The target was the 14-3-3-like protein GF14 phi from flowering plants (Mesangiospermae).

Target sequence: MAPSVKQTREDLICKAKLAEKAERYDDMVKFMEKIAVTCSGNLTVEERNLFASSFKSVIGTRRMAWRIVSSIGKKDESDGKEQQSEIARDYLTEIEIELTEICERILKLLDQKLIPAAKDADSKVSYLKLKGDYYRYMAEYMVGSERKDAAENTLKTYKAAQDIATKELTPASHLRLGLVLNFSVFYYEILNSSDKACALAKEAFEAAVSEMEGAEGDESFADSAMIIQLLRDNLKLWTGEDEDEIMEPSE

Starting nanobody (both chains are numbered sequentially): EVQLVESGGGLVQPGGSLRLSCAASGFNIRNLDAAWFRQAPGKEREFVAESNFDGGTRYGASVVGRFTMSRDDSKNTVYLQMNSLRAEDTAVYYCAAGPDFRSLGGIGYWGQGTLVTVSS

Backbone model:
Amino acid sequence: MAPSVKQTREDLICKAKLAEKAERYDDMVKFMEKIAVTCSGNLTVEERNLFASSFKSVIGTRRMAWRIVSSIGKKDESDGKEQQSEIARDYLTEIEIELTEICERILKLLDQKLIPAAKDADSKVSYLKLKGDYYRYMAEYMVGSERKDAAENTLKTYKAAQDIATKELTPASHLRLGLVLNFSVFYYEILNSSDKACALAKEAFEAAVSEMEGAEGDESFADSAMIIQLLRDNLKLWTGEDEDEIMEPSE
Amino acid sequence: EVQLVESGGGLVQPGGSLRLSCAASGFNIRNLDAAWFRQAPGKEREFVAESNFDGGTRYGASVVGRFTMSRDDSKNTVYLQMNSLRAEDTAVYYCAAGPDFRSLGGIGYWGQGTLVTVSS
């Protein structure tokens, strides 16, 4: 199967990029799924990024739709527009079905193809972070026991990724920082634990700044610097204080 | 088609004022997370202002007290009023909106930016 797999793989990558430019994100996902399945989950860095980007685009439109319709429905209820509020809730249910279908689709690929084939720390951390991300997205709209289960899976998965990242990646690694960024958002937005969110973000921020201080001007840290800025921005938002009141790095 | 389009940039004297607009199309920006960022030449992107999903607003320390974020829901537009401008405010200003531009790998919509130059 090697010659047809190689040619199909290159064609599928090209189609995935075309689908992205054409804003046909469902097609983009289909092409990246075919690559993941036919290559037994052994993706290159470029393919891994395209795979993540395809699902980000597909889930993103539904996550956006959920927030918009939820916001409209709450305003309709507050304005006394009872029928419009009920229609919005019914439509939210349809969107939530789509969200669940997309999340389960990527989680299956991660569990059955991508994570088992991951051999280096970069791939393992990337796929475990991605798995945690999609459980977190499920927790955004789920309620009751389903939300509790999604949150428990998010926590377990992010912790597994973090264990690998702290052992195998340096504090200034953009993969390690990206994991901490999303993990801290999970603490804040899903678990309502601003203390844990801030502690995690601050610790990662301080360790990364310390490492980068010894390598000033290194262009390879451009991605890491961006994520560090996002961590700082989130800390400011979550504390509700300006820069003068945020705790400074202690080391 | 989803778009964010910034406008209102230009050349302004130190101490002057400018009002930036970010018009959304293809979705409703009301009650979404929305933010302004800026990037000066040779510098990294910097957070300027944010209006959270639940209505709170926050400002970067370099602009607090001088910049104000506001909305006009009827025009699907958010604004950044910039007062007491300084040379260090010279940058391309970007509007962002979406459910998750605070986490890596989430979806956020970005505009193409509008240039503000503060120069005597």
């Amino acid at each position: 199967m090697a010659p047809s797999v190689k040619q199909t793989r290159e064609d599928l990558i090209c189609k995935a990029k075309l689908a992205e430019k054409a804003e046909r994100y469902d097609d983009m996902v289909k092409f990246m799924e075919k690559i993941a399945v036919t290559c037994s989950g052994n993706l290159t860095v470029e393919e891994r990024n395209l795979f993540a980007s395809s699902f980000k685009s597909v889930i993103g439109t539904r996550r956006m739709a959920w927030r918009i319709v939820s916001s409209i429905g709450k305003k309709d209820e507050s304005d006394g527009k009872e029928q419009q509020s009920e229609i919005a809730r019914d439509y939210l249910t349809e969107i939530e079905i789509e969200l669940t279908e997309i999340c389960e689709r990527i989680l299956k690929l991660l569990d059955q193809k991508l994570i088992p084939a991951a051999k280096d720390a970069d791939s393992k951390v990337s796929y475990l972070k991605l798995k945690g991300d999609y459980y977190r997205y499920m927790a955004e709209y789920m309620v009751g026991s389903e939300r509790k289960d999604a949150a428990e899976n998010t926590l377990k998965t992010y912790k597994a990724a973090q264990d690998i990242a702290t052992k195998e990646l340096t504090p200034a690694s953009h993969l390690r920082l990206g994991l901490v960024l999303n993990f801290s958002v999970f603490y804040y937005e899903i678990l309502n634990s601003s203390d844990k969110a801030c502690a995690l973000a601050k610790e990662a921020f301080e360790a990364a700044v310390s490492e980068m201080e010894g390598a000033e001007g290194d262009e390879s840290f451009a991605d890491s610097a961006m994520i560090i800025q996002l961590l700082r921005d989130n800390l400011k938002l979550w504390t509700g204080e300006d820069e003068d009141e945020i705790m400074e790095p202690s080391e | 088609e989803v778009q964010l389009v910034e406008s209102g940039g230009g050349l302004v004297q130190p101490g002057g004022s400018l009002r930036l607009s970010c018009a959304a199309s293809g979705f409703n920006i009301r009650n979404l997370d929305a933010a302004w960022f800026r990037q000066a030449p040779g510098k990294e992107r910097e957070f300027v202002a944010e209006s959270n999903f639940d209505g709170g607003t926050r400002y970067g320390a370099s602009v607090v007290g001088r910049f104000t974020m506001s909305r006009d829901d009827s025009k699907n537009t958010v604004y950044l009023q910039m007062n007491s401008l300084r040379a260090e405010d010279t940058a391309v200003y970007y509007c962002a909106a979406g459910p998750d531009f605070r986490s890596l790998g989430g979806i956020g919509y970005w505009g193409q930016g509008t240039l503000v130059t503060v120069s005597s």

All structures and effects described here came from computation, and none from experiment.

The first variant was F53Y + R102A + Y109N. The nanobody's Phe53, in CDR2, lay against target Arg67. In CDR3, Arg102 touched target Leu237 and hydrogen-bonded to Asn234 through its backbone, while Tyr109 rested on target Met64. The combination was predicted to impair binding severely. No reliable pose emerged, and no single mutation could be blamed.

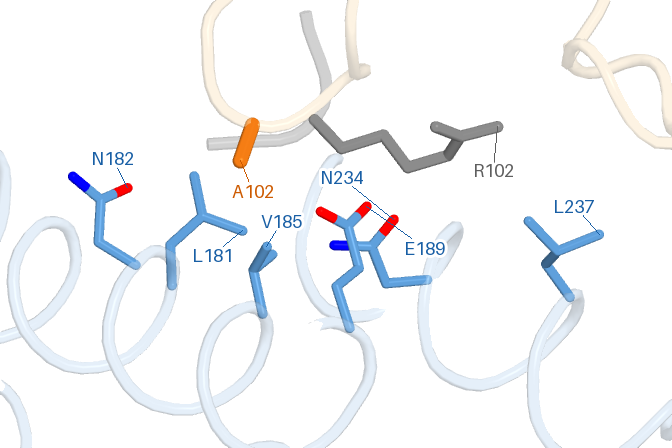
R102A near target Asn234 and Leu237, with the old side chain gray, the new one orange and target residues blue. Here and below, any dashes link polar atoms that lie close in one sampled model; the text counts only contacts that most of the models share.

R30S changed a CDR1 arginine that only grazed target Lys75. It was predicted to be harmless but no help, and was not kept. Serine made no lasting contact, suggesting that this position contributed little.

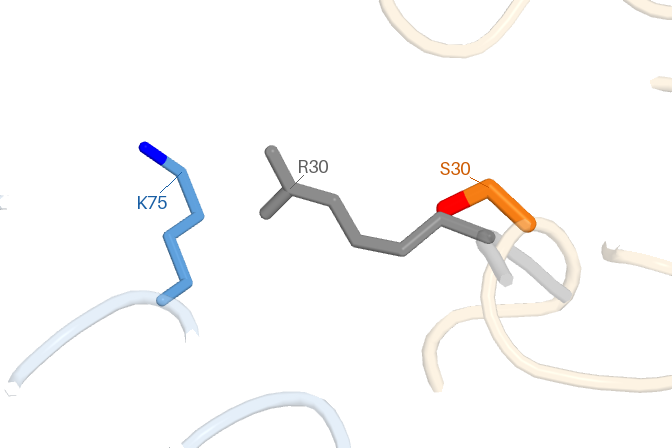
R30S beside target Lys75.

I107L altered a CDR3 isoleucine lying against target Lys56 and Gly60. This variant was predicted to strengthen binding greatly and became the incumbent. Leucine contacted target Gly60 and Thr61, while the nanobody's Arg45 and Arg58 gained hydrogen bonds to target Gln229 and Leu237, respectively. Leucine branches farther from the backbone than isoleucine, which may have suited this helix surface and let the whole binder settle differently.

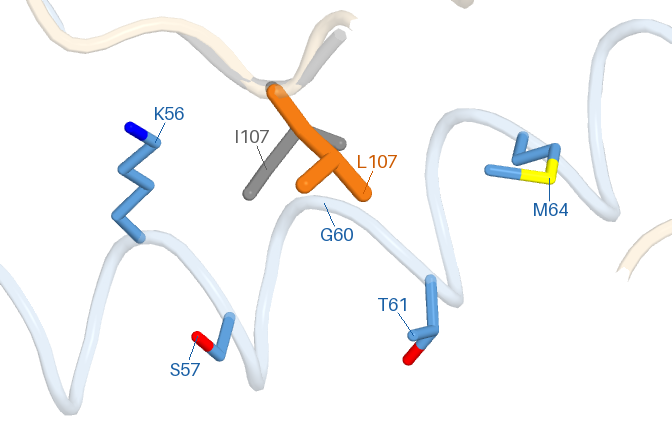
I107L with target Lys56, Gly60, Thr61 and Met64.

G105S added a side chain in CDR3, where glycine had lightly brushed target Lys56 and Tyr137. The variant ranked far worse than the incumbent and could not be placed with confidence. The loop probably needed either glycine's small size or its freedom to adopt unusual backbone angles.

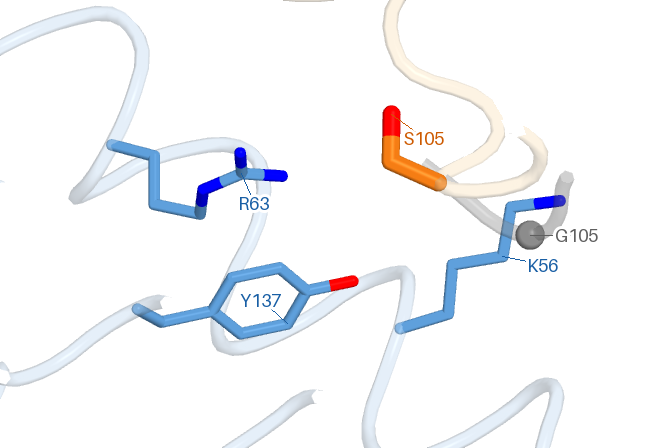
G105S near target Lys56, Arg63 and Tyr137.

Next came F27T + R58G + L107I. Phe27 in CDR1 sat on target Met64, Arg58 in CDR2 touched target Leu237 and hydrogen-bonded to its backbone, and Leu107 covered target Gly60 and Thr61. This set came out far behind in the prediction. Threonine hardly reached Met64, glycine lost hold of Leu237, and isoleucine kept only Gly60. Undoing I107L probably contributed, although all three sites lost contact.

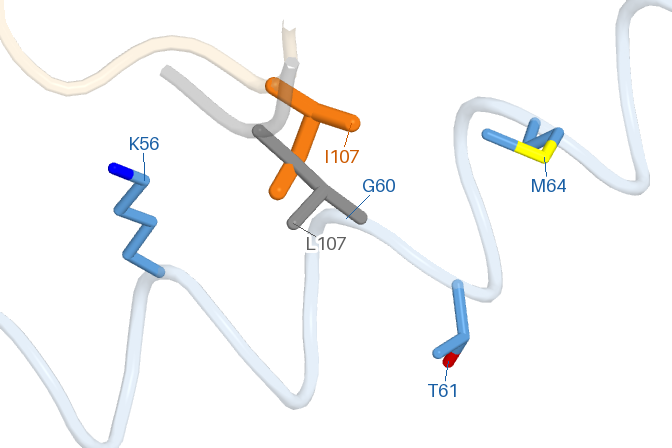
L107I with target Lys56, Gly60, Thr61 and Met64.

R102L + L104F + G105Y rewrote part of CDR3. Arg102 met target Asn234 and Leu237, and Gly105 skimmed target Lys56 and Tyr137. Leu104 nestled against target Lys129 and Ile227, its backbone hydrogen-bonded to Lys129 and Asn182. Binding was predicted to weaken sharply, and no dependable pose was found. Since even serine had been costly at 105, tyrosine there was a plausible cause.

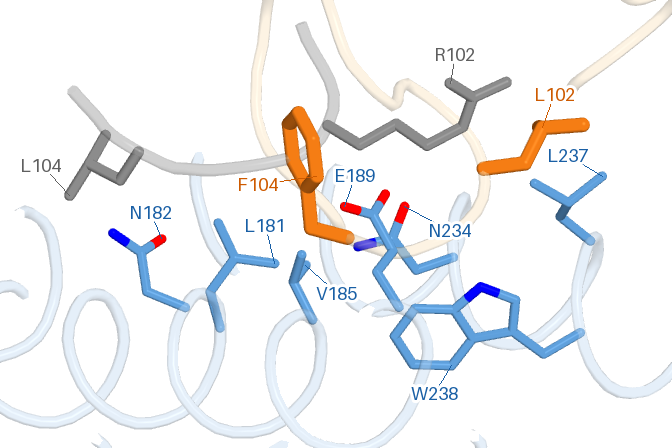
L104F and R102L, with the variant laid onto the earlier design's pose, near target Leu181, Asn182, Asn234 and Leu237.

F27Y + F53N + S103M involved all three CDRs. Phe27 leaned on target Met64, Phe53 by now only grazed target Arg67, and Ser103 lay loosely by target Arg136, Leu181, Asn182 and Val185. The trio was predicted to be very harmful. Methionine might have crowded the space around 103, but without a credible pose the cause remained open.

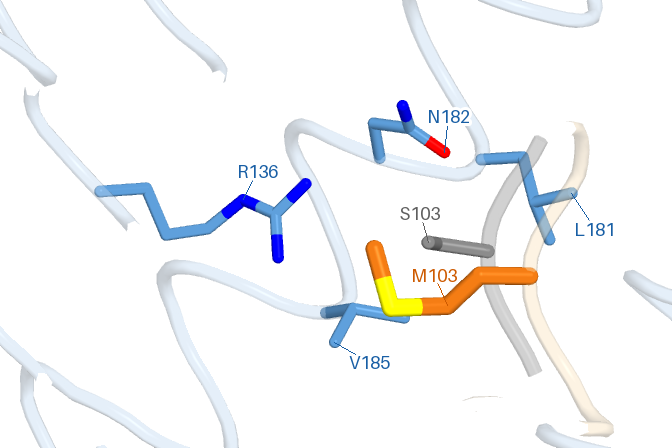
S103M among target Arg136, Leu181, Asn182 and Val185.

In L32P + F101Y + L107H, the CDR1 residue Leu32 had contacted target Met64 and Arg67, Phe101 in CDR3 had brushed target Leu230, and Leu107 had lain on target Gly60 and Thr61. The variant ranked worse. Proline kept only Met64, histidine kept only Gly60, and tyrosine's contacts stayed faint. The nanobody's Asp33 also lost its salt bridge to target Arg67, perhaps because the neighbouring proline constrained the loop.

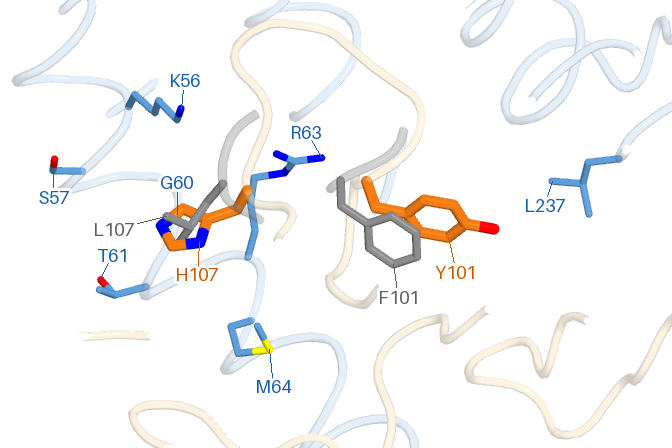
L107H and F101Y with target Gly60, Thr61, Met64 and Leu237.

F53I + P99F + S103T replaced Phe53 and Ser103, which lightly touched target Arg67 and Val185, respectively, along with Pro99. This CDR3 proline rested on target Arg63 and Met64 and made a backbone hydrogen bond to Arg67. A large loss of binding was predicted. Phe99 contacted those same residues without the hydrogen bond, and Thr103 pressed on target Val185. The pose shifted and the nanobody's Glu50 and Arg58 lost interactions with target Leu237, possibly because a bulky ring had replaced a compact, rigid one.

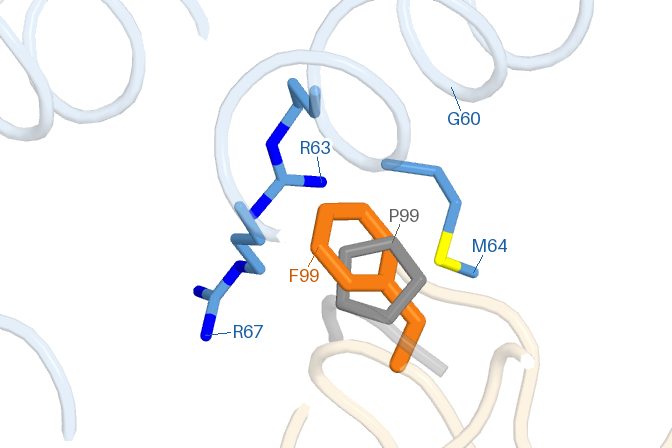
P99F with target Gly60, Arg63, Met64 and Arg67.

F53L + R58K + L107R changed the residues grazing target Arg67, hydrogen-bonding to target Leu237 and covering target Gly60 and Thr61, in that order. It fell far behind in the prediction, with no trustworthy pose. Arginine at 107 would have brought positive charge close to target Lys56 and Arg63, a possible but untested explanation.

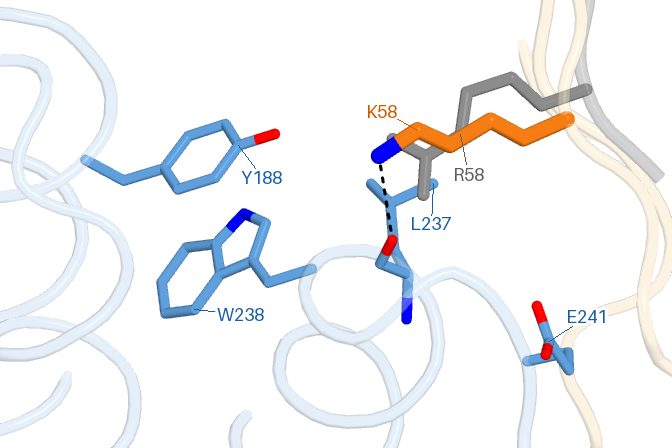
R58K near target Tyr188, Leu237, Trp238 and Glu241.

L32F + G105Y + G106E enlarged Leu32, which lay on target Met64 and Arg67, and both of the adjacent CDR3 glycines. These skimmed target Lys56 and Tyr137, with Gly106 also near target Arg63. The mutations were predicted to impair binding heavily and left the pose unresolved. Glutamate might have seemed suited to the basic neighbours, but the loop may have had no room for larger residues.

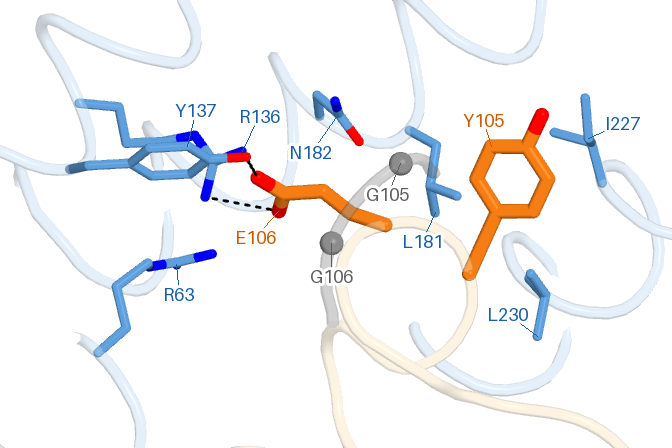
G106E and G105Y near target Arg63, Arg136, Tyr137 and Ile227.

L32Y alone replaced the leucine touching target Met64 and Arg67. The variant ranked much worse. Tyrosine retained only Met64, while the nanobody's Phe27 slipped off target Met64 and its Pro99 off target Arg63. The ring probably fitted less well than leucine and disturbed the surrounding packing.

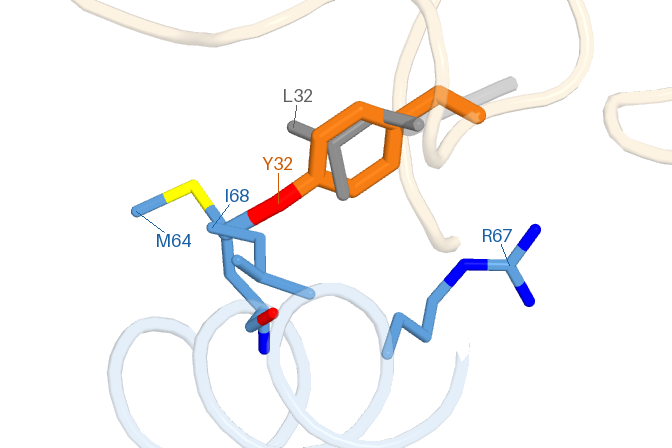
L32Y with target Met64, Arg67 and Ile68.

N28T + F53R + S103T altered Asn28, which rested on target Ile68 from CDR1, and the light contacts of Phe53 with target Arg67 and Ser103 around target Asn182. Binding was predicted to weaken. Thr103 fitted more closely against target Asn182 and Val185, but Thr28 scarcely reached target Ile68. Arg53 brought a like charge beside target Arg67, and the nanobody's Asp33 lost that salt bridge, so repulsion may have played a part.

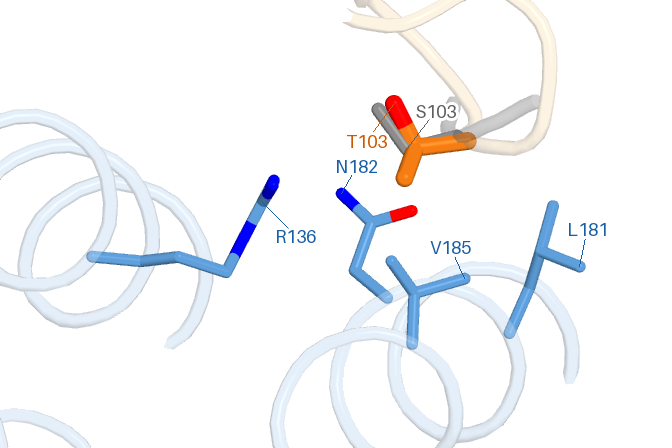
S103T among target Arg136, Leu181, Asn182 and Val185.

R30Y + E50T + L104Y changed Arg30, now grazing target Ile68, the CDR2 residue Glu50, on target Leu237, and Leu104, against target Lys129 and Ile227. This variant was predicted to improve binding and became the incumbent. Tyr30 and Thr50 touched much what their predecessors had. Tyr104 kept the backbone hydrogen bonds to target Lys129 and Asn182 and extended its packing to Gly178 and Met226. The nanobody's Asp100 also gained a hydrogen bond to target Tyr137. Fuller occupation of the pocket by the ring was a likely contributor, though the mutations were not separated.

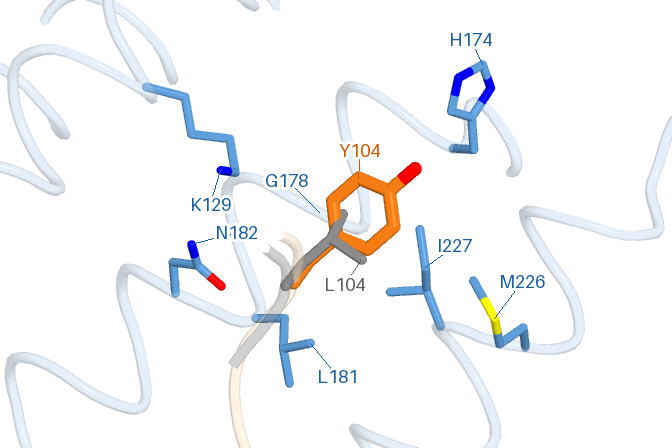
L104Y with target Lys129, Gly178, Asn182, Met226 and Ile227.

N28T + F53R + Y104L replaced Asn28, on target Ile68, Phe53, now against target Trp66 and Arg67, and Tyr104, in the pocket between target Lys129 and Ile227. It came out far behind the incumbent in the prediction. The pose moved, Thr28 and Arg53 made little or no contact, and Leu104 kept only target Ile227 and the hydrogen bond to Asn182. This fitted a role for the tyrosine, but the other two mutations had already appeared in a losing variant.

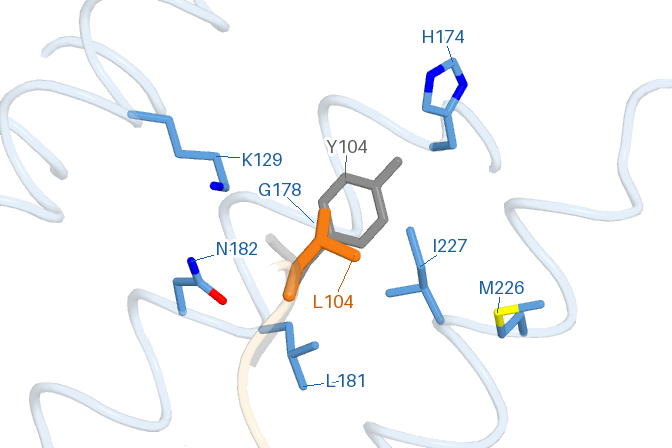
Y104L with target Lys129, Gly178, Asn182, Met226 and Ile227.

The best design overall carried R30Y + E50T + L104Y + I107L. It ranked far better than the starting nanobody, and its interface was predicted with moderate confidence.

Final sequence: EVQLVESGGGLVQPGGSLRLSCAASGFNIYNLDAAWFRQAPGKEREFVATSNFDGGTRYGASVVGRFTMSRDDSKNTVYLQMNSLRAEDTAVYYCAAGPDFRSYGGLGYWGQGTLVTVSS

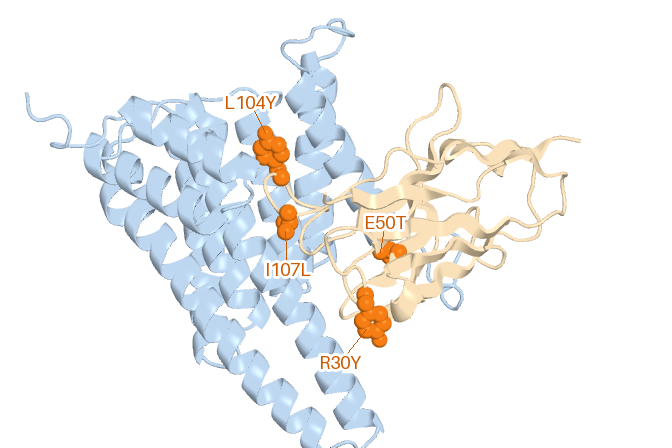
The final complex, with the target pale blue, the binder pale orange and side chains that differ from the start as orange spheres.

The predictions favored a binder anchored by CDR3. Leucine at 107, against the target helix bearing Lys56, Gly60 and Met64, was the clearest gain. Tyrosine at 104 filled the pocket formed by target Lys129, Gly178, Met226 and Ile227, although its benefit was seen only alongside other mutations. The binder's Pro99 lay compactly on target Arg63, Met64 and Arg67, and its Asp100 supplied negative charge for target Arg63 and Arg136.

Around this core, the models favored leucine at 32 and retained Phe27 and Phe53 as nonpolar cover for target Met64, Trp66 and Arg67, with the binder's Asp33 pairing with Arg67. On the other side, the binder's Phe47, Thr50 and Arg102 met target Leu237, while its framework residue Arg45 formed a salt bridge with target Asp233. Position 30 appeared tolerant.

The predictions argued most directly against replacing the binder's Gly105 or putting tyrosine at 32. Less certainly, since these came only in combinations, they disfavored bulk at 99 or 106 and positive charge at 53 or 107, next to the target's basic residues.